The nanobody covers a surface of the Aquimarina DUF3887 domain-containing protein where a helical face runs alongside an exposed strand edge. Aliphatic and aromatic side chains fill the middle of this patch, and acidic and polar ones line its rim. All structures and binding effects described here are computed, and none has been measured.

Target sequence: MKHTLILLFSTVLSMTITAQEADAYKKVTTSFTEHFNQQDAAAIFELYTPETQNDITKEGVAAFVKGCYSQFGKLTQTEFQNTSGKVHTYTATFEKASLSMELLLDDQDKIISIQFDQL

Starting nanobody: QVQLVESGGGLVQAGGSLRLSCAASGFILSIFPMGWYRQAPGKEREFVAAIELYSGSTYYADSVKGRFTISRDNAKNTVYLQMNSLKPEDTAVYYCAVGRGLSPRKESNYKYWGQGTQVTVSS

Backbone model:
Amino acid sequence: MKHTLILLFSTVLSMTITAQEADAYKKVTTSFTEHFNQQDAAAIFELYTPETQNDITKEGVAAFVKGCYSQFGKLTQTEFQNTSGKVHTYTATFEKASLSMELLLDDQDKIISIQFDQL
Amino acid sequence: QVQLVESGGGLVQAGGSLRLSCAASGFILSIFPMGWYRQAPGKEREFVAAIELYSGSTYYADSVKGRFTISRDNAKNTVYLQMNSLKPEDTAVYYCAVGRGLSPRKESNYKYWGQGTQVTVSS
């Protein structure tokens, strides 16, 4: 019984050491989803770091939101998959498709990058 | 699977022109940019130009502004780079790339790359 508990505790420790979704990332994906579904590109633009805001434009964010919403519909779910360093990977489920989504935040919980790809 | 094929490279005299093409096939997310990068021997790959396929907005490295023009034909899934007033410094392998996000000038935004086409500008 003690050896079985040690083995179970070891496997549980191994499972608890595996990647977890950070609370800040969950909050940002929730905000992104709400703003995307409202087609509020200005609110999405404000989620980015000041540095990334210099690389993108409000018009580019608006085009992305309009294009993605038109092609795929509402974003219905973001399901956490894993981490690699500080990058969190999700499955982003839209009404008409699912994509992979990689999210990286800075220390102020602003988006450094958010990237989508086919699964 | 996304595949990109560049064409149109070659040897040209300084002051001349070339037109590069990048034909894309497979799953393309038209909401993300396509871009051109270049790499000279012994140098790091550098940004040249990008276009947002949905909006048509264009972006250029300072070194090519006014000389290079990026354009698209979405019906053919093809992006073009018109290179005018070529200089020996433009000699490089030119790569087409497709982005995964909104940052058109950041190399880390690009996942899918072509094999490259050589451009050589003689003095």
């Amino acid at each position: 019984m003690k050896h079985t508990l040690i083995l179970l505790f070891s496997t549980v420790l191994s499972m608890t050491i595996t990647a977890q979704e950070a609370d800040a990332y969950k909050k940002v994906t929730t905000s992104f989803t709400e703003h995307f579904n409202q087609q509020d590109a200005a609110a999405i633009f404000e989620l980015y770091t000041p540095e990334t805001q210099n690389d993108i434009t409000k018009e580019g964010v608006a085009a992305f939101v309009k294009g993605c919403y038109s092609q795929f519909g509402k974003l219905t779910q973001t399901e956490f998959q894993n981490t690699s360093g500080k990058v969190h990977t999700y499955t982003a489920t839209f009404e008409k498709a699912s994509l992979s989504m990689e999210l990286l935040l800075d220390d102020q919980d602003k988006i450094i990058s958010i990237q989508f790809d086919q699964l | 699977q996304v595949q990109l094929v560049e064409s149109g490279g070659g040897l040209v005299q300084a002051g001349g022109s070339l037109r590069l093409s990048c034909a894309a096939s497979g799953f393309i997310l038209s909401i993300f940019p396509m871009g051109w990068y270049r790499q000279a021997p012994g140098k790091e790959r550098e940004f040249v130009a990008a276009i947002e396929l949905y909006s048509g907005s264009t972006y250029y490295a300072d070194s090519v502004k006014g000389r290079f023009t990026i354009s698209r034909d979405n019906a053919k899934n093809t992006v073009y780079l018109q290179m005018n007033s070529l200089k020996p410094e433009d000699t490089a392998v030119y790569y087409c790339a497709v982005g995964r996000g909104l940052s058109p000038r950041k190399e880390s935004n690009y996942k899918y790359w072509g094999q490259g086409t050589q451009v050589t500008v003689s003095s």

Residues are numbered sequentially along each chain, without an antibody scheme. In the starting model, binder I31, F32 and L102 gather around target F64, and binder Y54 lies against the same helix. Binder R100 pairs its backbone with target F116 and forms a salt bridge with target E102, while binder K111 and Y112 engage target D117. Every mutation below is in the binder.

## Mutant 1: I31T/F32I/E52D/R105S

I31T/F32I/E52D/R105S scores far below the starting design and is dropped. In CDR1, binder T31 keeps target F64 and G67 but trades C68 for A63, while binder I32 keeps target F64 and loses F116. Binder position 52 still only grazes target G60, and binder S105 gains a hydrogen bond to target D55. Thinner hydrophobic packing in CDR1 may be the cost, but no mutation is isolated.

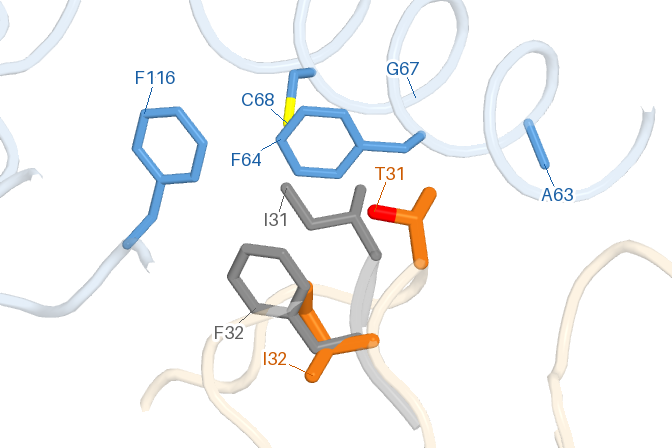
I31T and F32I near target F64, C68 and F116, with old side chains gray, new ones orange and target residues blue. Throughout, dashed lines are the polar contacts of just the one model drawn; the text goes by what most predictions agree on, which may be fewer bonds.

## Mutant 2: S30I/P104I/R105S/K106R

S30I/P104I/R105S/K106R is predicted to improve binding and becomes the best design so far. Binder positions 104 to 106 in CDR3, which only brushed target D55, now all hydrogen-bond to it through their backbone. Binder I104 also packs against this aspartate, S105 adds a side-chain hydrogen bond to it, and R106 bonds to target T52. Binder I30 makes no lasting contact in this model. Replacing proline frees a backbone NH and lets the loop change shape, which may contribute to the gain.

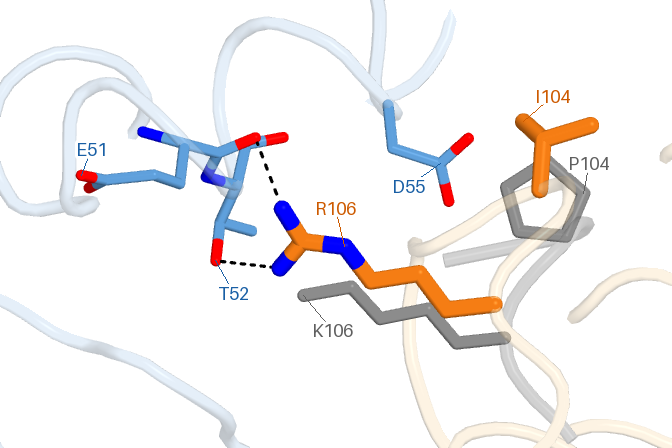
K106R and P104I beside target E51, T52 and D55.

## Mutant 3: P33L/R100G

With P33L/R100G the modelled interface improves, and both mutations are carried forward. Binder G100 keeps the backbone hydrogen bond to target F116 but gives up arginine's packing on target Q115 and D117, along with its salt bridge, by now made to D117. Binder position 33 stays off the target.

Elsewhere, binder Y54 gains target C68 and Q71 and binder Y59 bonds to target T57, while binder F27 and F32 lose packing on target Q118 and F116, respectively. The nanobody appears to settle toward the helix, though either mutation could be responsible.

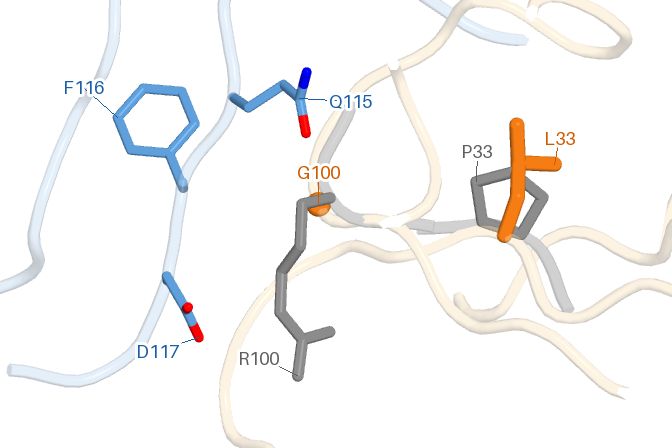
R100G and P33L with target Q115, F116 and D117.

## Mutant 4: I28T

I28T is predicted to be neutral and is not kept. Binder I28 only skims target Q118, whereas T28 makes a backbone hydrogen bond to it, and binder F32 regains target F116. A backbone bond needs no particular side chain, and these additions bring no clear benefit.

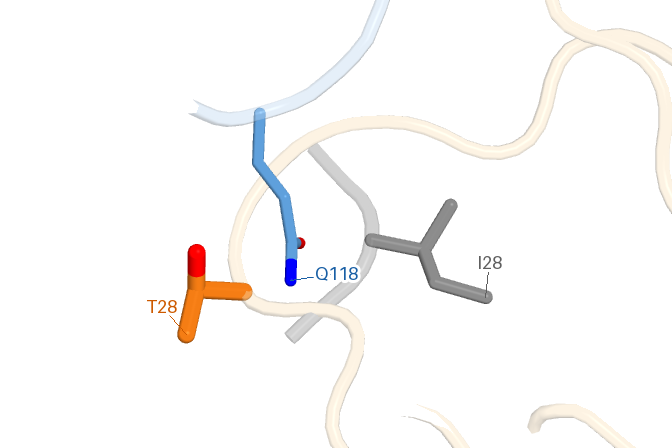
I28T near target Q118, with the old binder laid onto the new pose.

## Mutant 5: F32I

F32I alone scores above the best design so far and takes its place. At this stage binder F32 has no stable contact, whereas I32 packs against target F64, and binder L102 adds target G60. The compact, branched side chain probably fits beside the target's ring more easily. The same mutation was part of mutant 1, where its companions or the earlier background may have masked its value.

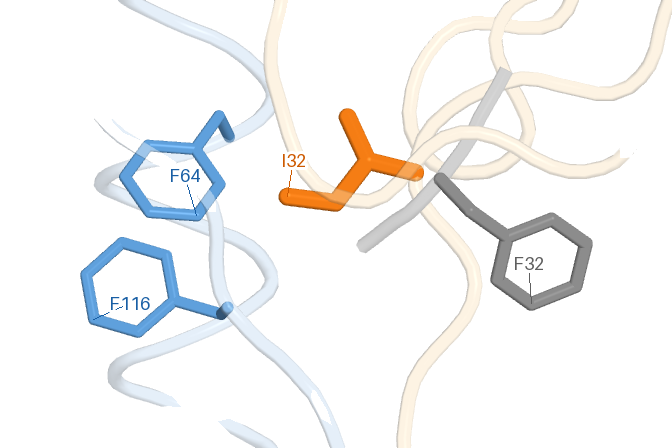
F32I beside target F64 and F116.

## Mutant 6: S55F

S55F is predicted to impair binding, so serine stays. Binder S55 hardly reaches target A63, while the phenylalanine spreads over target E59, A62 and A63. Other contacts appear too, but binder Y54 loses target F64, binder I30 loses target D117, and binder L29 loses its backbone bond to target Q118. New packing at the rim seems to pull the binder off more valuable contacts.

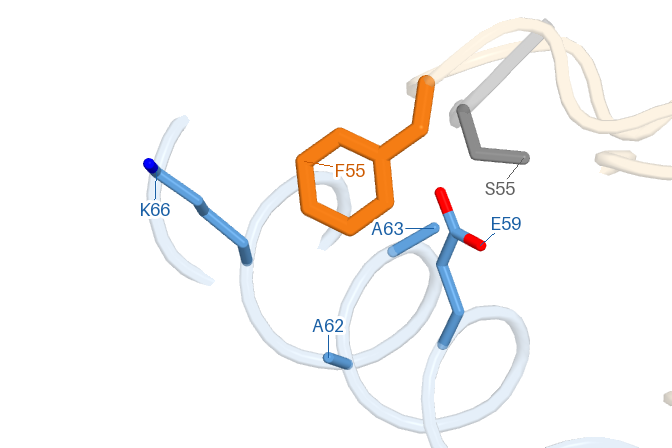
S55F with target E59, A62, A63 and K66.

## Mutant 7: L102S

L102S is predicted to be strongly deleterious and is discarded. Binder L102 sits among target I56, G60, V61 and F64, a nonpolar hollow that a small hydroxyl side chain would fill poorly. The mutant has no reliable bound model, so the loss of a hydrophobic anchor is inferred from the leucine's contacts.

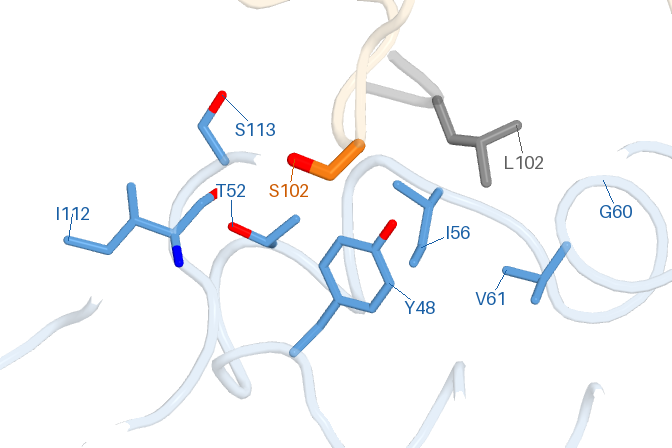
L102S laid onto the earlier design's pose, near target Y48, I56, G60 and V61.

## Mutant 8: G100Y

G100Y scores far below the best design so far, and glycine is retained. Binder G100 pairs backbone to backbone with target F116, but the tyrosine mutant cannot be placed with confidence. Arginine made that same bond in earlier designs, so size alone is not the explanation. The arrangement reached since then, with binder L33 and I32, may leave little room for a side chain.

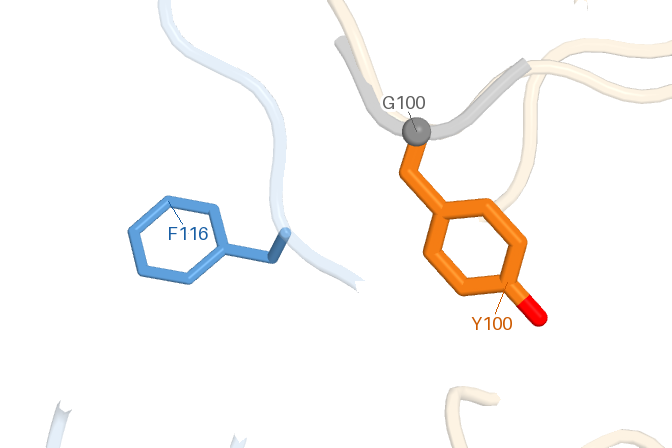
G100Y next to target F116.

## Mutant 9: S55V/G100H

S55V/G100H is predicted to impair binding severely and is set aside. No trustworthy pose emerges. Binder S55 was marginal at target A63, whereas binder G100 held target F116. By analogy with tyrosine, histidine is the likelier cause, although valine may contribute.

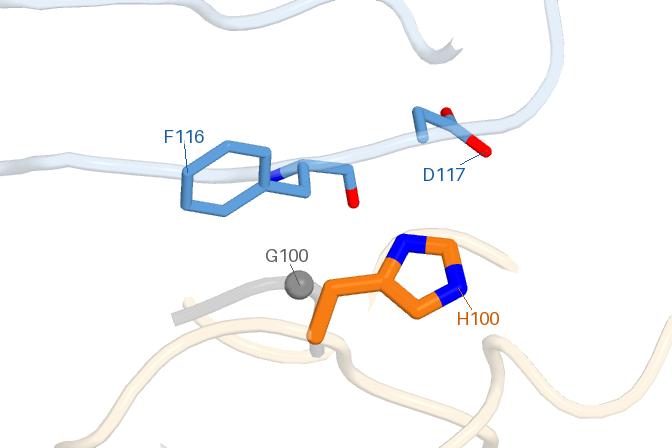
G100H with target F116 and D117.

## Mutant 10: I28T

I28T, now on the design carrying I32, scores about level with it and is not adopted. Binder T28 and G26 gain backbone hydrogen bonds to target Q118 as binder F27 and L29 lose theirs, and binder I32 reaches target F116. CDR1 seems to have roughly equivalent ways of holding this glutamine.

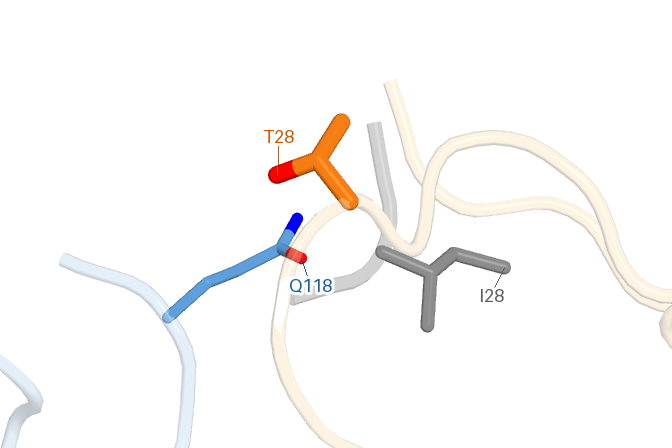
I28T beside target Q118.

## Mutant 11: E52A/Y54Q

The modelled interface deteriorates sharply with E52A/Y54Q, and neither mutation is kept. Binder Y54 lies across target A63, F64, G67 and C68 and hydrogen-bonds to Q71; glutamine only grazes that stretch. Binder A52 loses the glutamate's faint contacts, binder Y59 lets go of target T57, and binder L102 loses target G60. A glycine in a helix leaves a flat spot suited to a ring, so losing the ring over target G67 plausibly explains much of the drop.

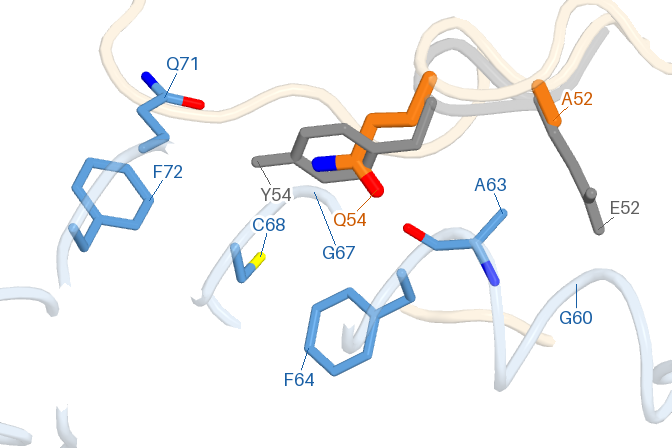
Y54Q and E52A along target G60, A63, F64, G67, C68 and Q71.

## Mutant 12: Y54H

Y54H scores below the best design so far, which keeps its tyrosine. Binder H54 still covers target A63, F64 and G67, but misses C68 and the hydrogen bond to Q71. A smaller ring apparently does part of the job while lacking the reach of tyrosine and its hydroxyl.

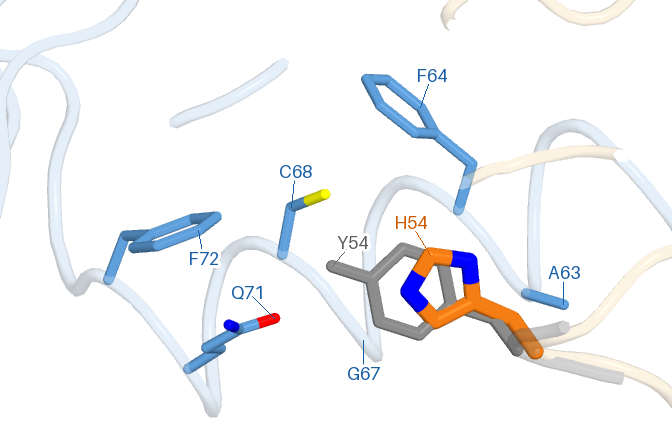
Y54H with target A63, F64, G67, C68 and Q71.

## Mutant 13: G100A/I104L

G100A/I104L is predicted to be highly deleterious and goes no further. Both mutations fall where the chains pair their backbones, binder G100 with target F116 and binder I104 with target D55. The chemical changes are modest, yet the bound pose becomes uncertain, leaving no new contacts from which to apportion the loss.

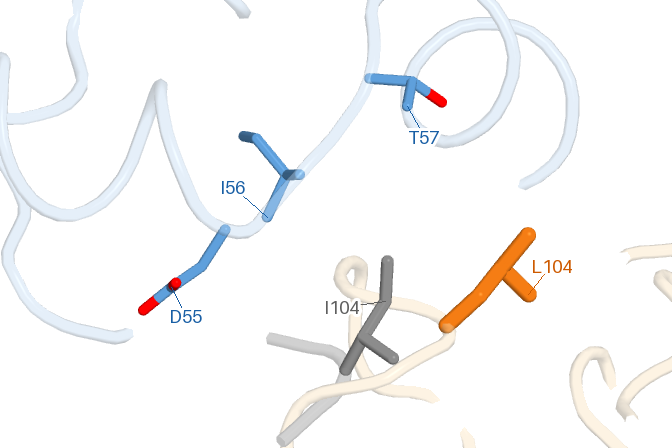
I104L near target D55, I56 and T57.

## Mutant 14: I28L/Y59L/S105R/Y112W

I28L/Y59L/S105R/Y112W scores far below the best design so far and is dropped. Binder L59 loses tyrosine's hydrogen bond and packing with target T57, and binder W112 scarcely meets target D117, which Y112 held in the same way. Binder R105 replaces serine's hydrogen bonds to target D55 with packing and a salt bridge. Binder L28 bonds to target Q118 through its backbone, but binder L102 slips off target I56 and G60. The new contacts evidently do not repay the losses, though no single mutation can be blamed.

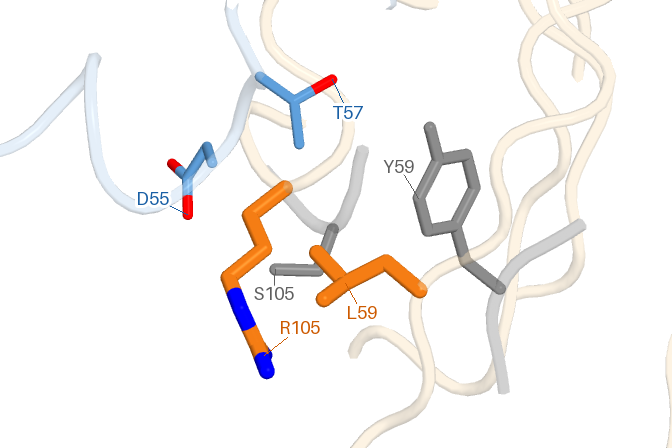
S105R and Y59L with target D55 and T57.

## Mutant 15: Y54R/Y59E

Under Y54R/Y59E the modelled interface deteriorates greatly, so both tyrosines stay. Binder R54 hydrogen-bonds to target Q71 and the backbone of F64, but packs only against G67. Binder E59 leaves target T57, and binder I104 loses its backbone pairing and packing with target D55. Flexible, charged side chains seem poor substitutes for these rings, at least in combination.

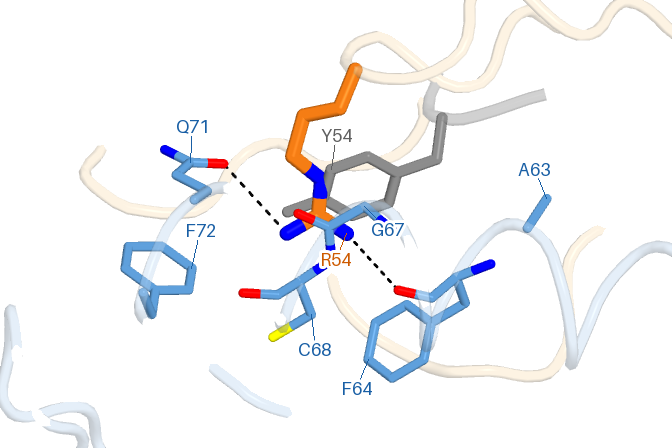
Y54R beside target F64, G67 and Q71.

## Mutant 16: Y54T/L102S

Y54T/L102S is predicted to impair binding heavily and is not carried forward. It shrinks binder Y54 and L102, both of which packed against target F64, and yields no dependable pose. L102S did as much alone, so this says little about threonine.

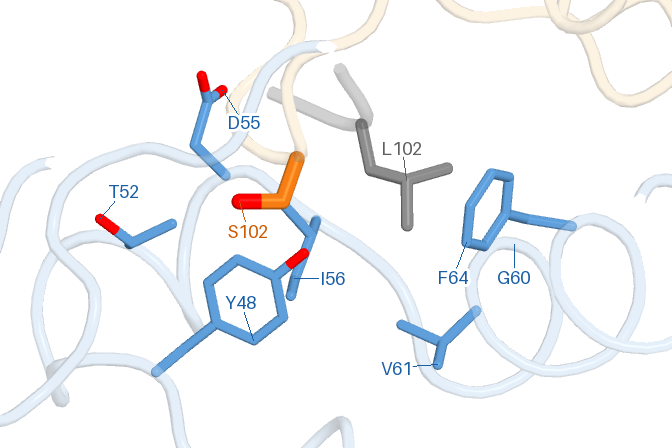
L102S laid onto the earlier design's pose, among target I56, G60, V61 and F64.

## Mutant 17: I104L

On its own, I104L scores far below the best design so far, and isoleucine remains. Binder L104 keeps the backbone bonds and packing with target D55 but loses target I56. Binder R106 also loses its backbone bond to target D55, while binder S103 gains a hydrogen bond there. Isoleucine's branch near the backbone may both reach target I56 and brace the loop, though the contact changes look small for so large an effect. This mutation could also account for the poor outcome of mutant 13, leaving G100A unresolved.

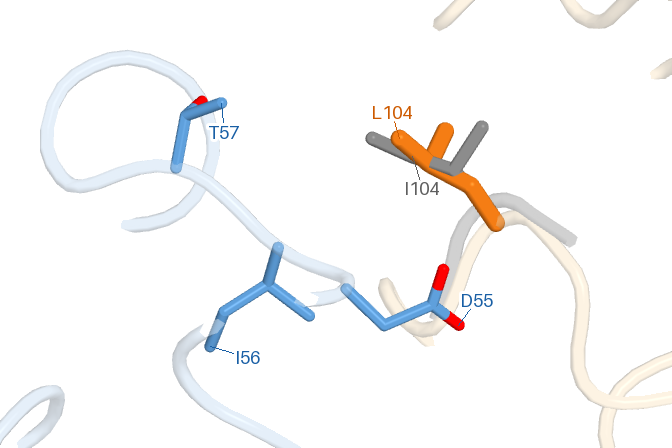
I104L with target D55, I56 and T57.

## Mutant 18: I32S/S105M

I32S/S105M is predicted to be strongly deleterious and is discarded. Binder S32 no longer reaches target F64, and binder M105 only brushes target D55, without serine's hydrogen bonds. Packing of binder Y59 on target T57 and of binder L102 on target G60 also disappears. A polar group now faces a nonpolar site and a nonpolar group faces a charged one, and either mismatch could matter.

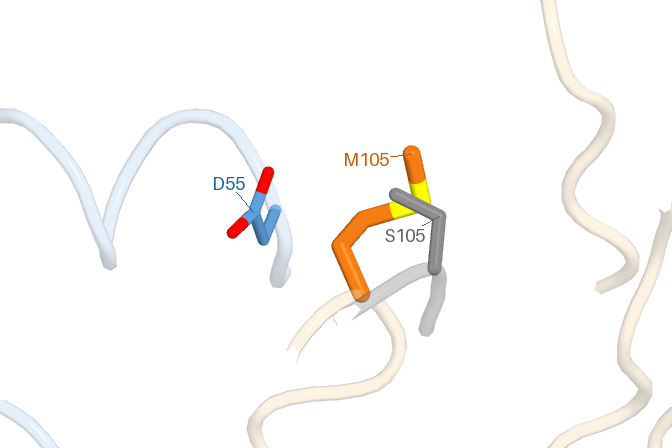
S105M beside target D55.

## The final design and what the target favors

The best design overall is mutant 5, which carries S30I/F32I/P33L/R100G/P104I/R105S/K106R. It scores far above the start, and its interface is predicted with confidence.

Final nanobody: QVQLVESGGGLVQAGGSLRLSCAASGFILIIILMGWYRQAPGKEREFVAAIELYSGSTYYADSVKGRFTISRDNAKNTVYLQMNSLKPEDTAVYYCAVGGGLSISRESNYKYWGQGTQVTVSS

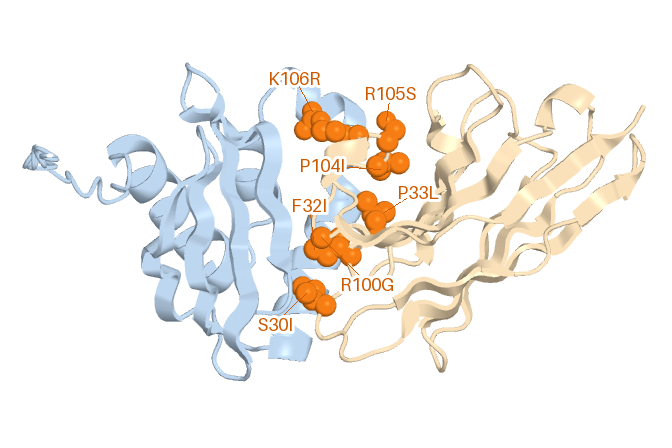
The whole final complex, with the target pale blue, the binder pale orange and side chains that differ from the start as orange spheres.

The predictions favor a hydrophobic core around target F64. On the binder, that means leucine at 102, isoleucine at 32 and tyrosine at 54, whose ring covers the helix while reaching target Q71. In the final model, binder L29 and I30 extend this packing onto target F72 and L99.

Around the core, they favor close backbone contact: binder G100 against target F116, and binder I104, S105 and R106 around target D55. Binder Y59 and Y112 add packing and hydrogen bonds at target T57 and D117, respectively. Support for binder positions 30, 59, 105, 106 and 112 comes only from combined mutations, and binder position 28 accepts isoleucine or threonine about equally.

The predictions disfavor small polar residues in the binder's core, a ring at 100, leucine at 104, the tested replacements for Y54 and phenylalanine at 55. Overall, they favor preserving the central packing and backbone pairing over adding contacts at the rim.